# Fitting a minibinder to an Rrf2 family regulator

How do you grip a surface where aromatic rings lie among amides and charged side chains? Covering a ring is usually favorable, but every polar group buried along with it gives up water and needs a new partner. That is the problem posed by our target, an Rrf2 family transcriptional regulator from Thermodesulfobacteriota.

Here is the target: MLTISNKSRYGIAALLALAEFYNSGLLQIKDLASRCDIPHQFLEQIFNRLGKAGIVKSTRGKNGGYELAKPPGHITVLHIVNALEGDIAFVSKSEEKNDVIVELFREAEKNIKKVLSVSLAELVGRQQTLRKSIIYDI

And here is our starting minibinder, 78 residues long: SKEERKEVEELANDLSNEMLDLLLDGEFTKKEHKERAEFFSQFKKELKELVDNGGDLGDVRAFFKEWMKRAKEFLANQ

Predicted starting complex, target first:
């Protein structure tokens, strides 16, 4: 079954929280973990990867924590997924022959990457719209 | 040397990412999730001790081979 990994779900959830607090200060891993209901031990390692990819930055010290390394409008979901999962591929990169099956699945890859090219800022907006819809439907 | 310690730390981090990938794969209950987090925490603690005590690339690889065996057994018994 093709499903989004828990690592990517946790990474995106925590980055959405950082995006919502953009320009409101730093957040510590324990605060992010509590807010997202994610064990902090996993989130620490996830943020290590995101830091090496230039998506987040840390500040040490008693007033330290994490923030986005760029504005939320400049960070795409595709960049996050690539940092956490590696490049999205349905077929081996060595499969460069003229093969209709390879061509079909490379087109699928391209379309998935296009959809995932949304920014964190746009995803925050979609989340807020969804929250409003749920409230009014109750 | 400083270069060698950096290489060991980079390997340890890469292998920590492999352990993370294994433990977060698939579906699991909230209880299983907590147990996996505790397992990961113990792995990270012992890996840090090995590196801080001067373990080399071979030591880290042997440590990881043993811990991957433990991790697969742990997951099979959840």

All the structures, and every change in binding we discuss, are computed predictions that no measurement has confirmed.

The site is mostly helical, with target Y10 and F42 supplying the rings. The binder meets it with its first two helices and the loop between them. Each step starts from the best design so far and is judged against it.

## Step 1: D21E/K30L

We begin with binder D21, in the first helix, which forms salt bridges with target K7 and R49, and binder K30, in the second, which has no steady partner. The predicted effect is negative. E21 keeps the bridge to K7, loses R49 and sits near target E85, while binder F28 leaves target N6. L30 makes no lasting contact. Repulsion between the glutamates may contribute, but we cannot separate the two edits.

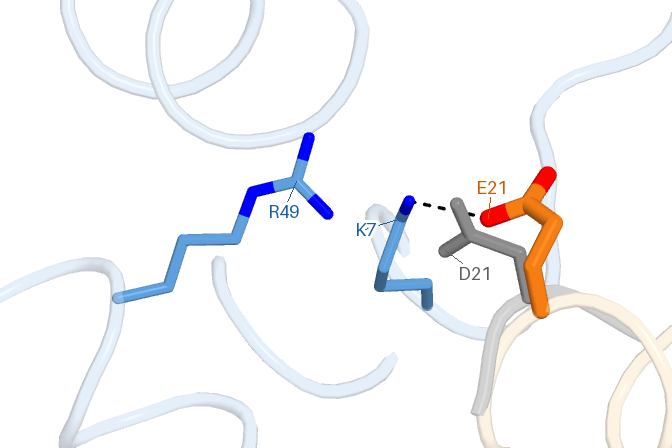
D21E beside target K7 and R49, with the old side chain in gray, the new one in orange and target residues in blue. Here and below, any dashes link polar atoms that lie close in one sampled model; the discussion ignores those that don't recur across predictions.

## Step 2: E7K

Next we reverse the charge of binder E7, a first-helix residue with no regular target contact. The predicted effect is neutral, and the edit is not kept. The lysine finds no partner either, which probably explains the indifference.

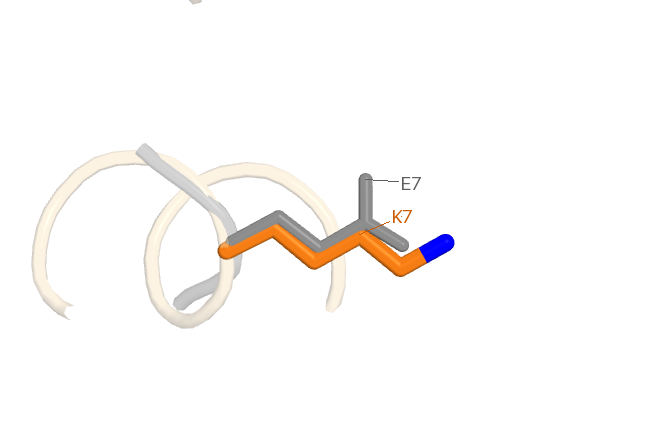
E7K, with no target residue near enough to draw.

## Step 3: N13E/L24S

In the binder's first helix, N13 hydrogen-bonds to target Q45 and N48. L24 rests against target K7, Y10 and F42, and its backbone bonds to target N6. Together, the edits have a negative predicted effect. E13 keeps only the Q45 hydrogen bond, and S24 only the backbone bond. Binder L23 now reaches target F42 and binder K30 pairs with target D37, but these gains apparently fail to cover the losses.

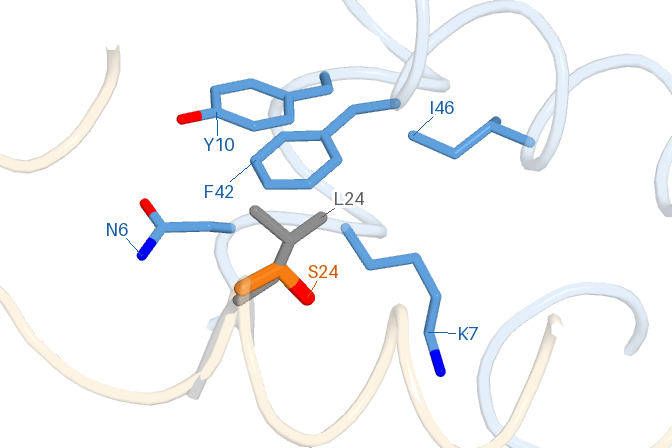
L24S with target N6, K7, Y10, F42 and I46.

## Step 4: L20F

Binder L20, also in the first helix, lies against target K7, F42 and Q45. What happens with a ring here? The predicted effect is negative. F20 keeps those neighbors and adds target I46, but binder N13 loses its hydrogen bond to Q45. The extra bulk may disturb the polar contacts next door.

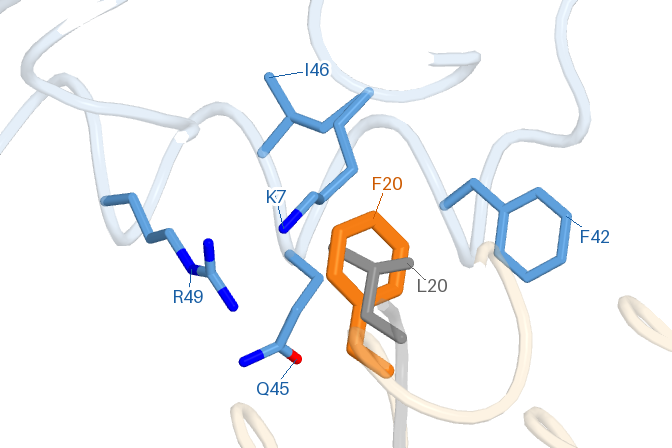
L20F among target K7, F42, Q45, I46 and R49.

## Step 5: L24W

Now tryptophan replaces binder L24, the leucine nestled against target K7, Y10 and F42. The predicted effect is strongly negative. The model cannot place this binder reliably, so we have no new contacts to read. Plausibly, the indole is too large for the space.

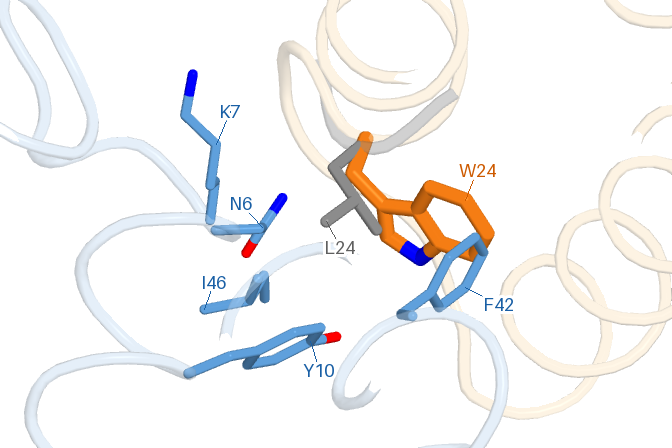
L24W laid onto the earlier design's pose, with target N6, K7, Y10, F42 and I46.

## Step 6: L20E

Here we put a charge at binder position 20, where leucine touches target K7, F42 and Q45. The prediction comes out about neutral, and leucine stays. E20 still lies against F42 and Q45 but lets go of K7. Meanwhile, binder N17 gains hydrogen bonds to target R49, and binder L23 meets F42. Those additions may offset the loss of a hydrophobic side chain.

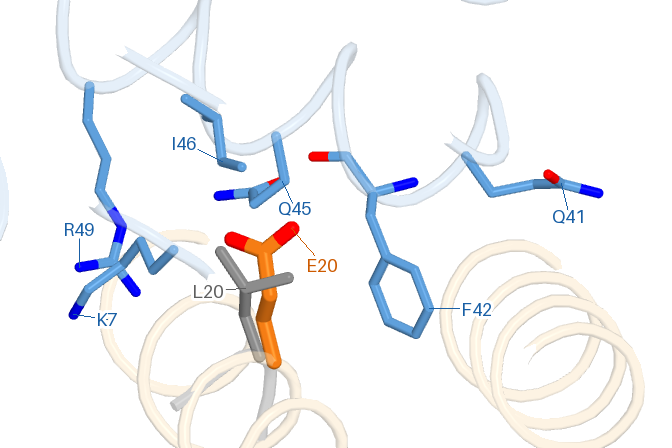
L20E with target K7, Q41, F42, Q45, I46 and R49.

## Step 7: S16F

Binder S16, in the first helix, only grazes target Q45. Changing it to phenylalanine has a negative predicted effect. The ring makes fuller contact with Q45, so the contacts alone do not explain the result.

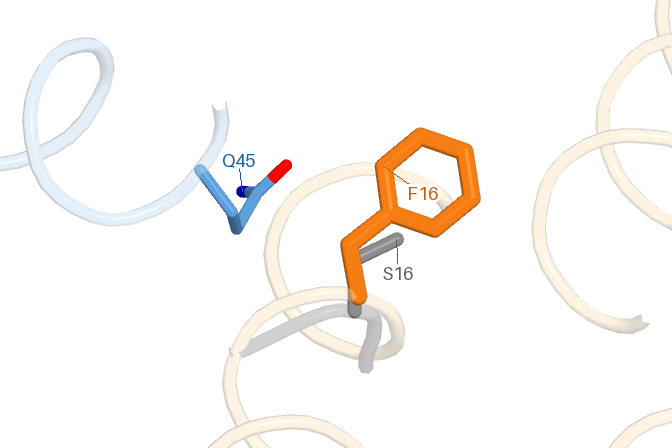
S16F next to target Q45.

## Step 8: F40V/S41I

Let us move to the binder's second helix, where F40 covers target Q41, F42 and Q45, and S41 leans on Q41. For this pair, the predicted effect is large and negative. No dependable arrangement of the complex emerges. We have removed a broad ring and added two beta-branched residues, which are less comfortable in helices, and either change could matter.

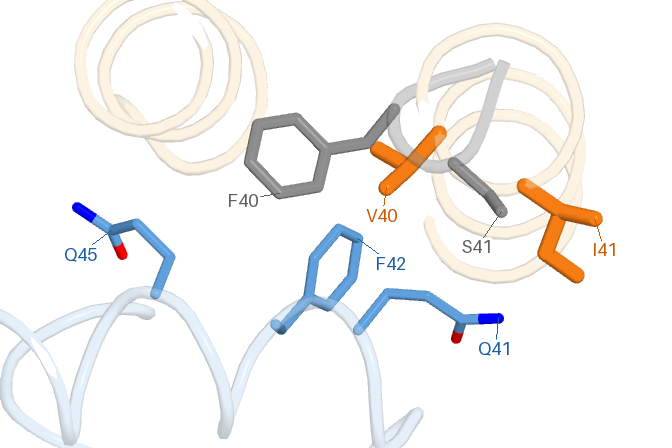
F40V/S41I with target Q41, F42 and Q45.

## Step 9: N13L

Binder N13, hydrogen-bonded to target Q45 and N48, becomes a leucine of similar size. The predicted effect is negative. L13 merely brushes both residues. Its side chain can neither donate nor accept a hydrogen bond, which suggests that polar pairing is what this position contributes.

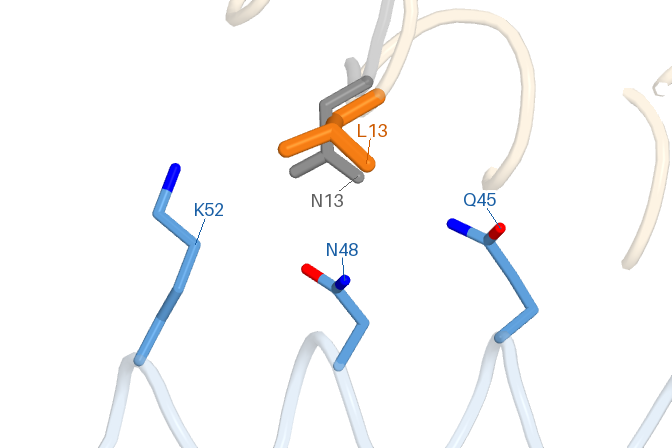
N13L facing target Q45, N48 and K52.

## Step 10: L20A/K44G

Two binder side chains shrink: L20, which contacts target K7, F42 and Q45, and K44, which hydrogen-bonds to Q45 from the second helix. We get a negative predicted effect. A20 retains F42 and Q45 but loses K7, and G44 has no steady contact, although binder L23 picks up F42. Reduced packing, the missing bond or glycine's flexibility could each be responsible.

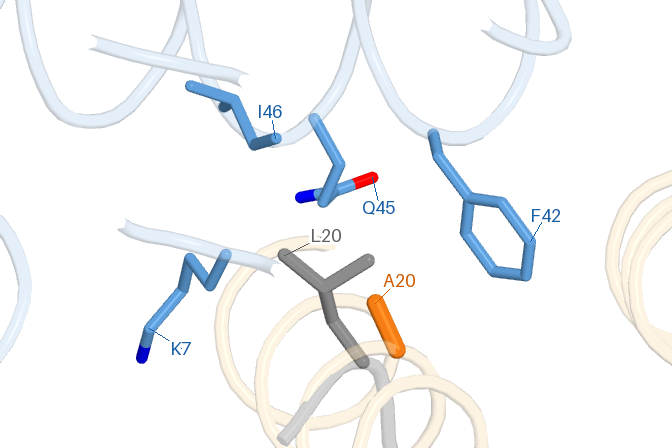
L20A with target K7, F42, Q45 and I46.

## Step 11: N17D/L24N

Binder N17 offers another hydrogen bond to target Q45, from the first helix, while binder L24 sits on target K7, Y10 and F42. The combined predicted effect is negative.

D17 trades Q45 for a salt bridge with target R49. N24 makes backbone hydrogen bonds with target N6 and touches N6 and F42, but gives up K7 and Y10. Elsewhere in the binder, N13 gains a backbone bond to Q45, G26 loses its bond to N6, and H33 leaves F42. The new polar contacts seem not to repay what is lost, though we cannot blame either edit alone.

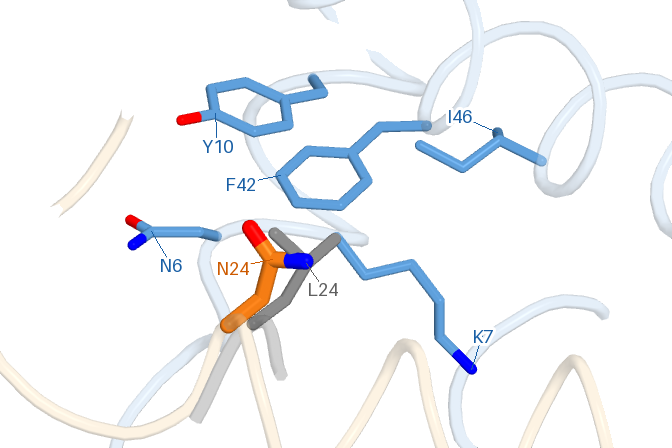
L24N beside target N6, K7, Y10, F42 and I46.

## Step 12: F40V

This time binder F40, the ring spanning target Q41, F42 and Q45, changes by itself. The predicted effect is strongly negative. Valine scarcely reaches Q41 and F42, and binder L20 slips off target K7, although binder S41 gains a hydrogen bond to Q41. So F40V is enough for a large predicted loss without S41I, probably because valine cannot cover the same surface.

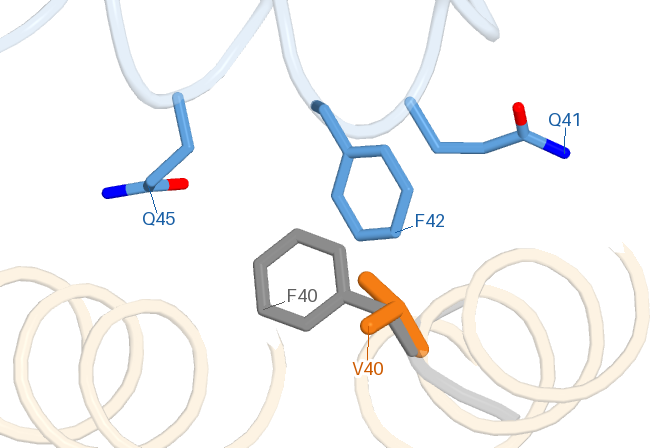
F40V opposite target Q41, F42 and Q45.

## Step 13: L24Y/K44N

We return to binder L24, against target K7, Y10 and F42, and binder K44, bonded to target Q45. Swapping in tyrosine and asparagine gives a large negative predicted effect. The modelled complex is too uncertain to interpret. Crowding at position 24 would agree with the tryptophan result, but the shorter residue at 44 may share the blame.

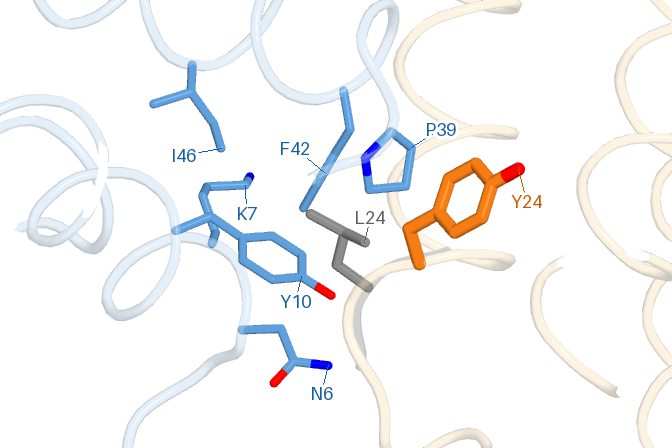
L24Y with target N6, K7, Y10, P39, F42 and I46.

## Step 14: K30R

Binder K30, which has no consistent target contact, becomes arginine. The predicted effect is essentially nil, so we keep lysine. R30 does form a salt bridge with target D37. Perhaps the attraction only just pays for displacing water and restraining a flexible side chain.

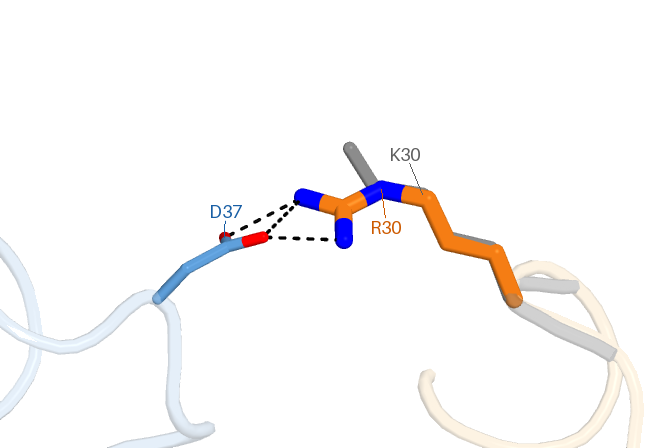
K30R and target D37.

## Step 15: S41G

Binder S41 rests on target Q41, and glycine removes its side chain altogether. The predicted effect is positive, and this becomes the best design so far. G41 hardly touches Q41, and no new contact explains the gain. One possibility is that serine slightly crowds the glutamine. We carry S41G forward.

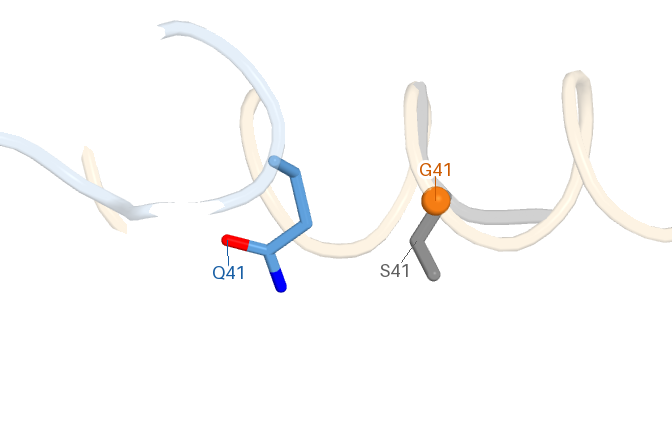
S41G beside target Q41.

## Step 16: L24R

On that background, arginine replaces binder L24 in its place against target K7, Y10 and F42. The predicted effect is sharply negative, with no trustworthy binding geometry. A long, positively charged side chain is presumably hard to accommodate here, particularly beside the target's lysine.

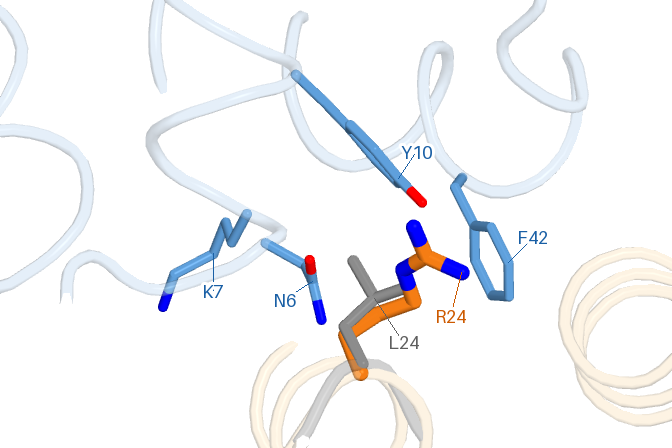
L24R laid onto the earlier design's pose, with target N6, K7, Y10 and F42.

## Step 17: R36V

Binder R36, in the second helix, makes only glancing contact with target F42. With valine there, the predicted effect is negative. V36 settles against F42, but binder H33 loses its own contact with that ring, and binder L24 loses its backbone bond to target N6. The local gain may come at the expense of the surrounding fit.

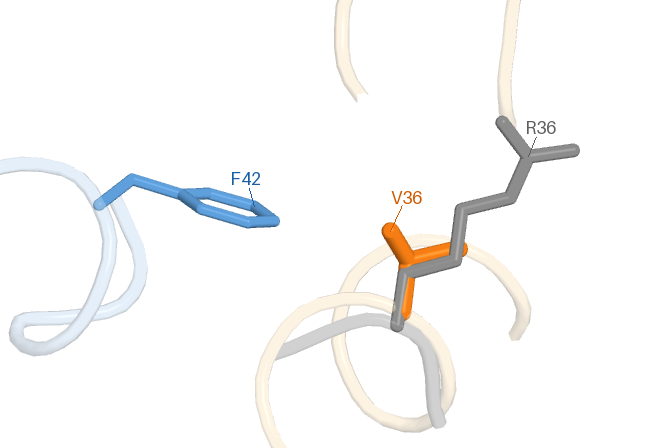
R36V near target F42.

## Step 18: H33E/L75V

Binder H33, in the second helix, hydrogen-bonds to target Y10 and lies against target Y10, P39 and F42. Binder L75, in the third helix, has no steady target contact. The predicted effect is positive, and both edits are kept.

E33 preserves the Y10 hydrogen bond and the P39 contact, while V75 still has no partner. Binder K30 now engages target D37 through a salt bridge and a hydrogen bond to its backbone. Glutamate may suit the tyrosine hydroxyl and help position that lysine, but V75 could also act through the binder's fold, so the credit belongs to the pair.

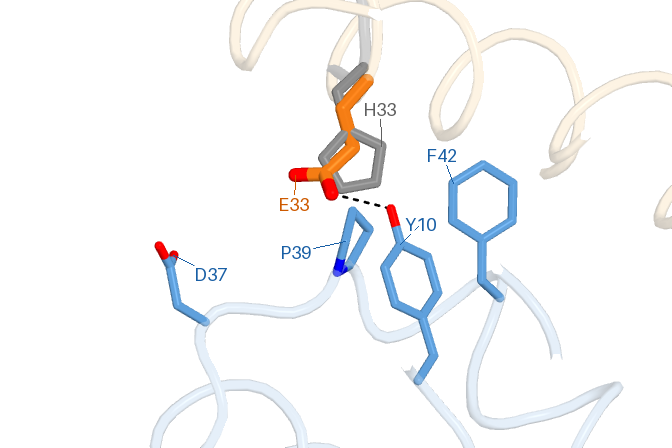
H33E with target Y10, D37, P39 and F42.

## H33E/S41G/L75V together

The best design overall carries these three edits, and relative to the start their predicted effect is large and positive.

Here is its sequence: SKEERKEVEELANDLSNEMLDLLLDGEFTKKEEKERAEFFGQFKKELKELVDNGGDLGDVRAFFKEWMKRAKEFVANQ

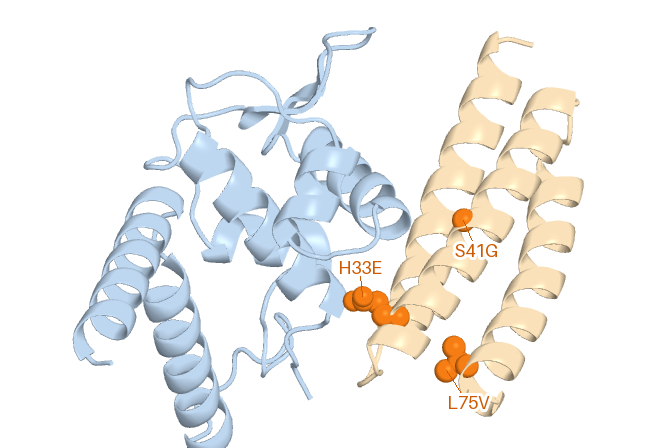
The whole final complex, with the target in pale blue, the binder in pale orange and the side chains that differ from the start as orange spheres.

So what does this target want? The predictions favor two hydrophobic anchors around target F42: phenylalanine at binder position 40, also covering target Q41 and Q45, and leucine at 24, also meeting target K7 and Y10. Binder position 20 is more forgiving, accepting leucine or glutamate, though phenylalanine fares worse.

Around those anchors, the favored design supplies polar partners. Binder N13, N17 and K44 all hydrogen-bond to target Q45, with N13 also reaching target N48. Binder D21 pairs with target K7, and the backbone at 24 and 26 holds target N6. Binder E33, tested only together with V75, bonds to target Y10, while binder K30 meets target D37. At binder position 41, glycine is preferred to serine.

The predictions argue against shrinking binder F40 to valine, putting a bulky or positively charged residue at 24, or making positions 13 and 16 hydrophobic where they face the target's amides. They also caution against adding a contact for its own sake, as valine does at 36. What they favor is a well-fitted pair of anchors with the surrounding hydrogen bonds intact.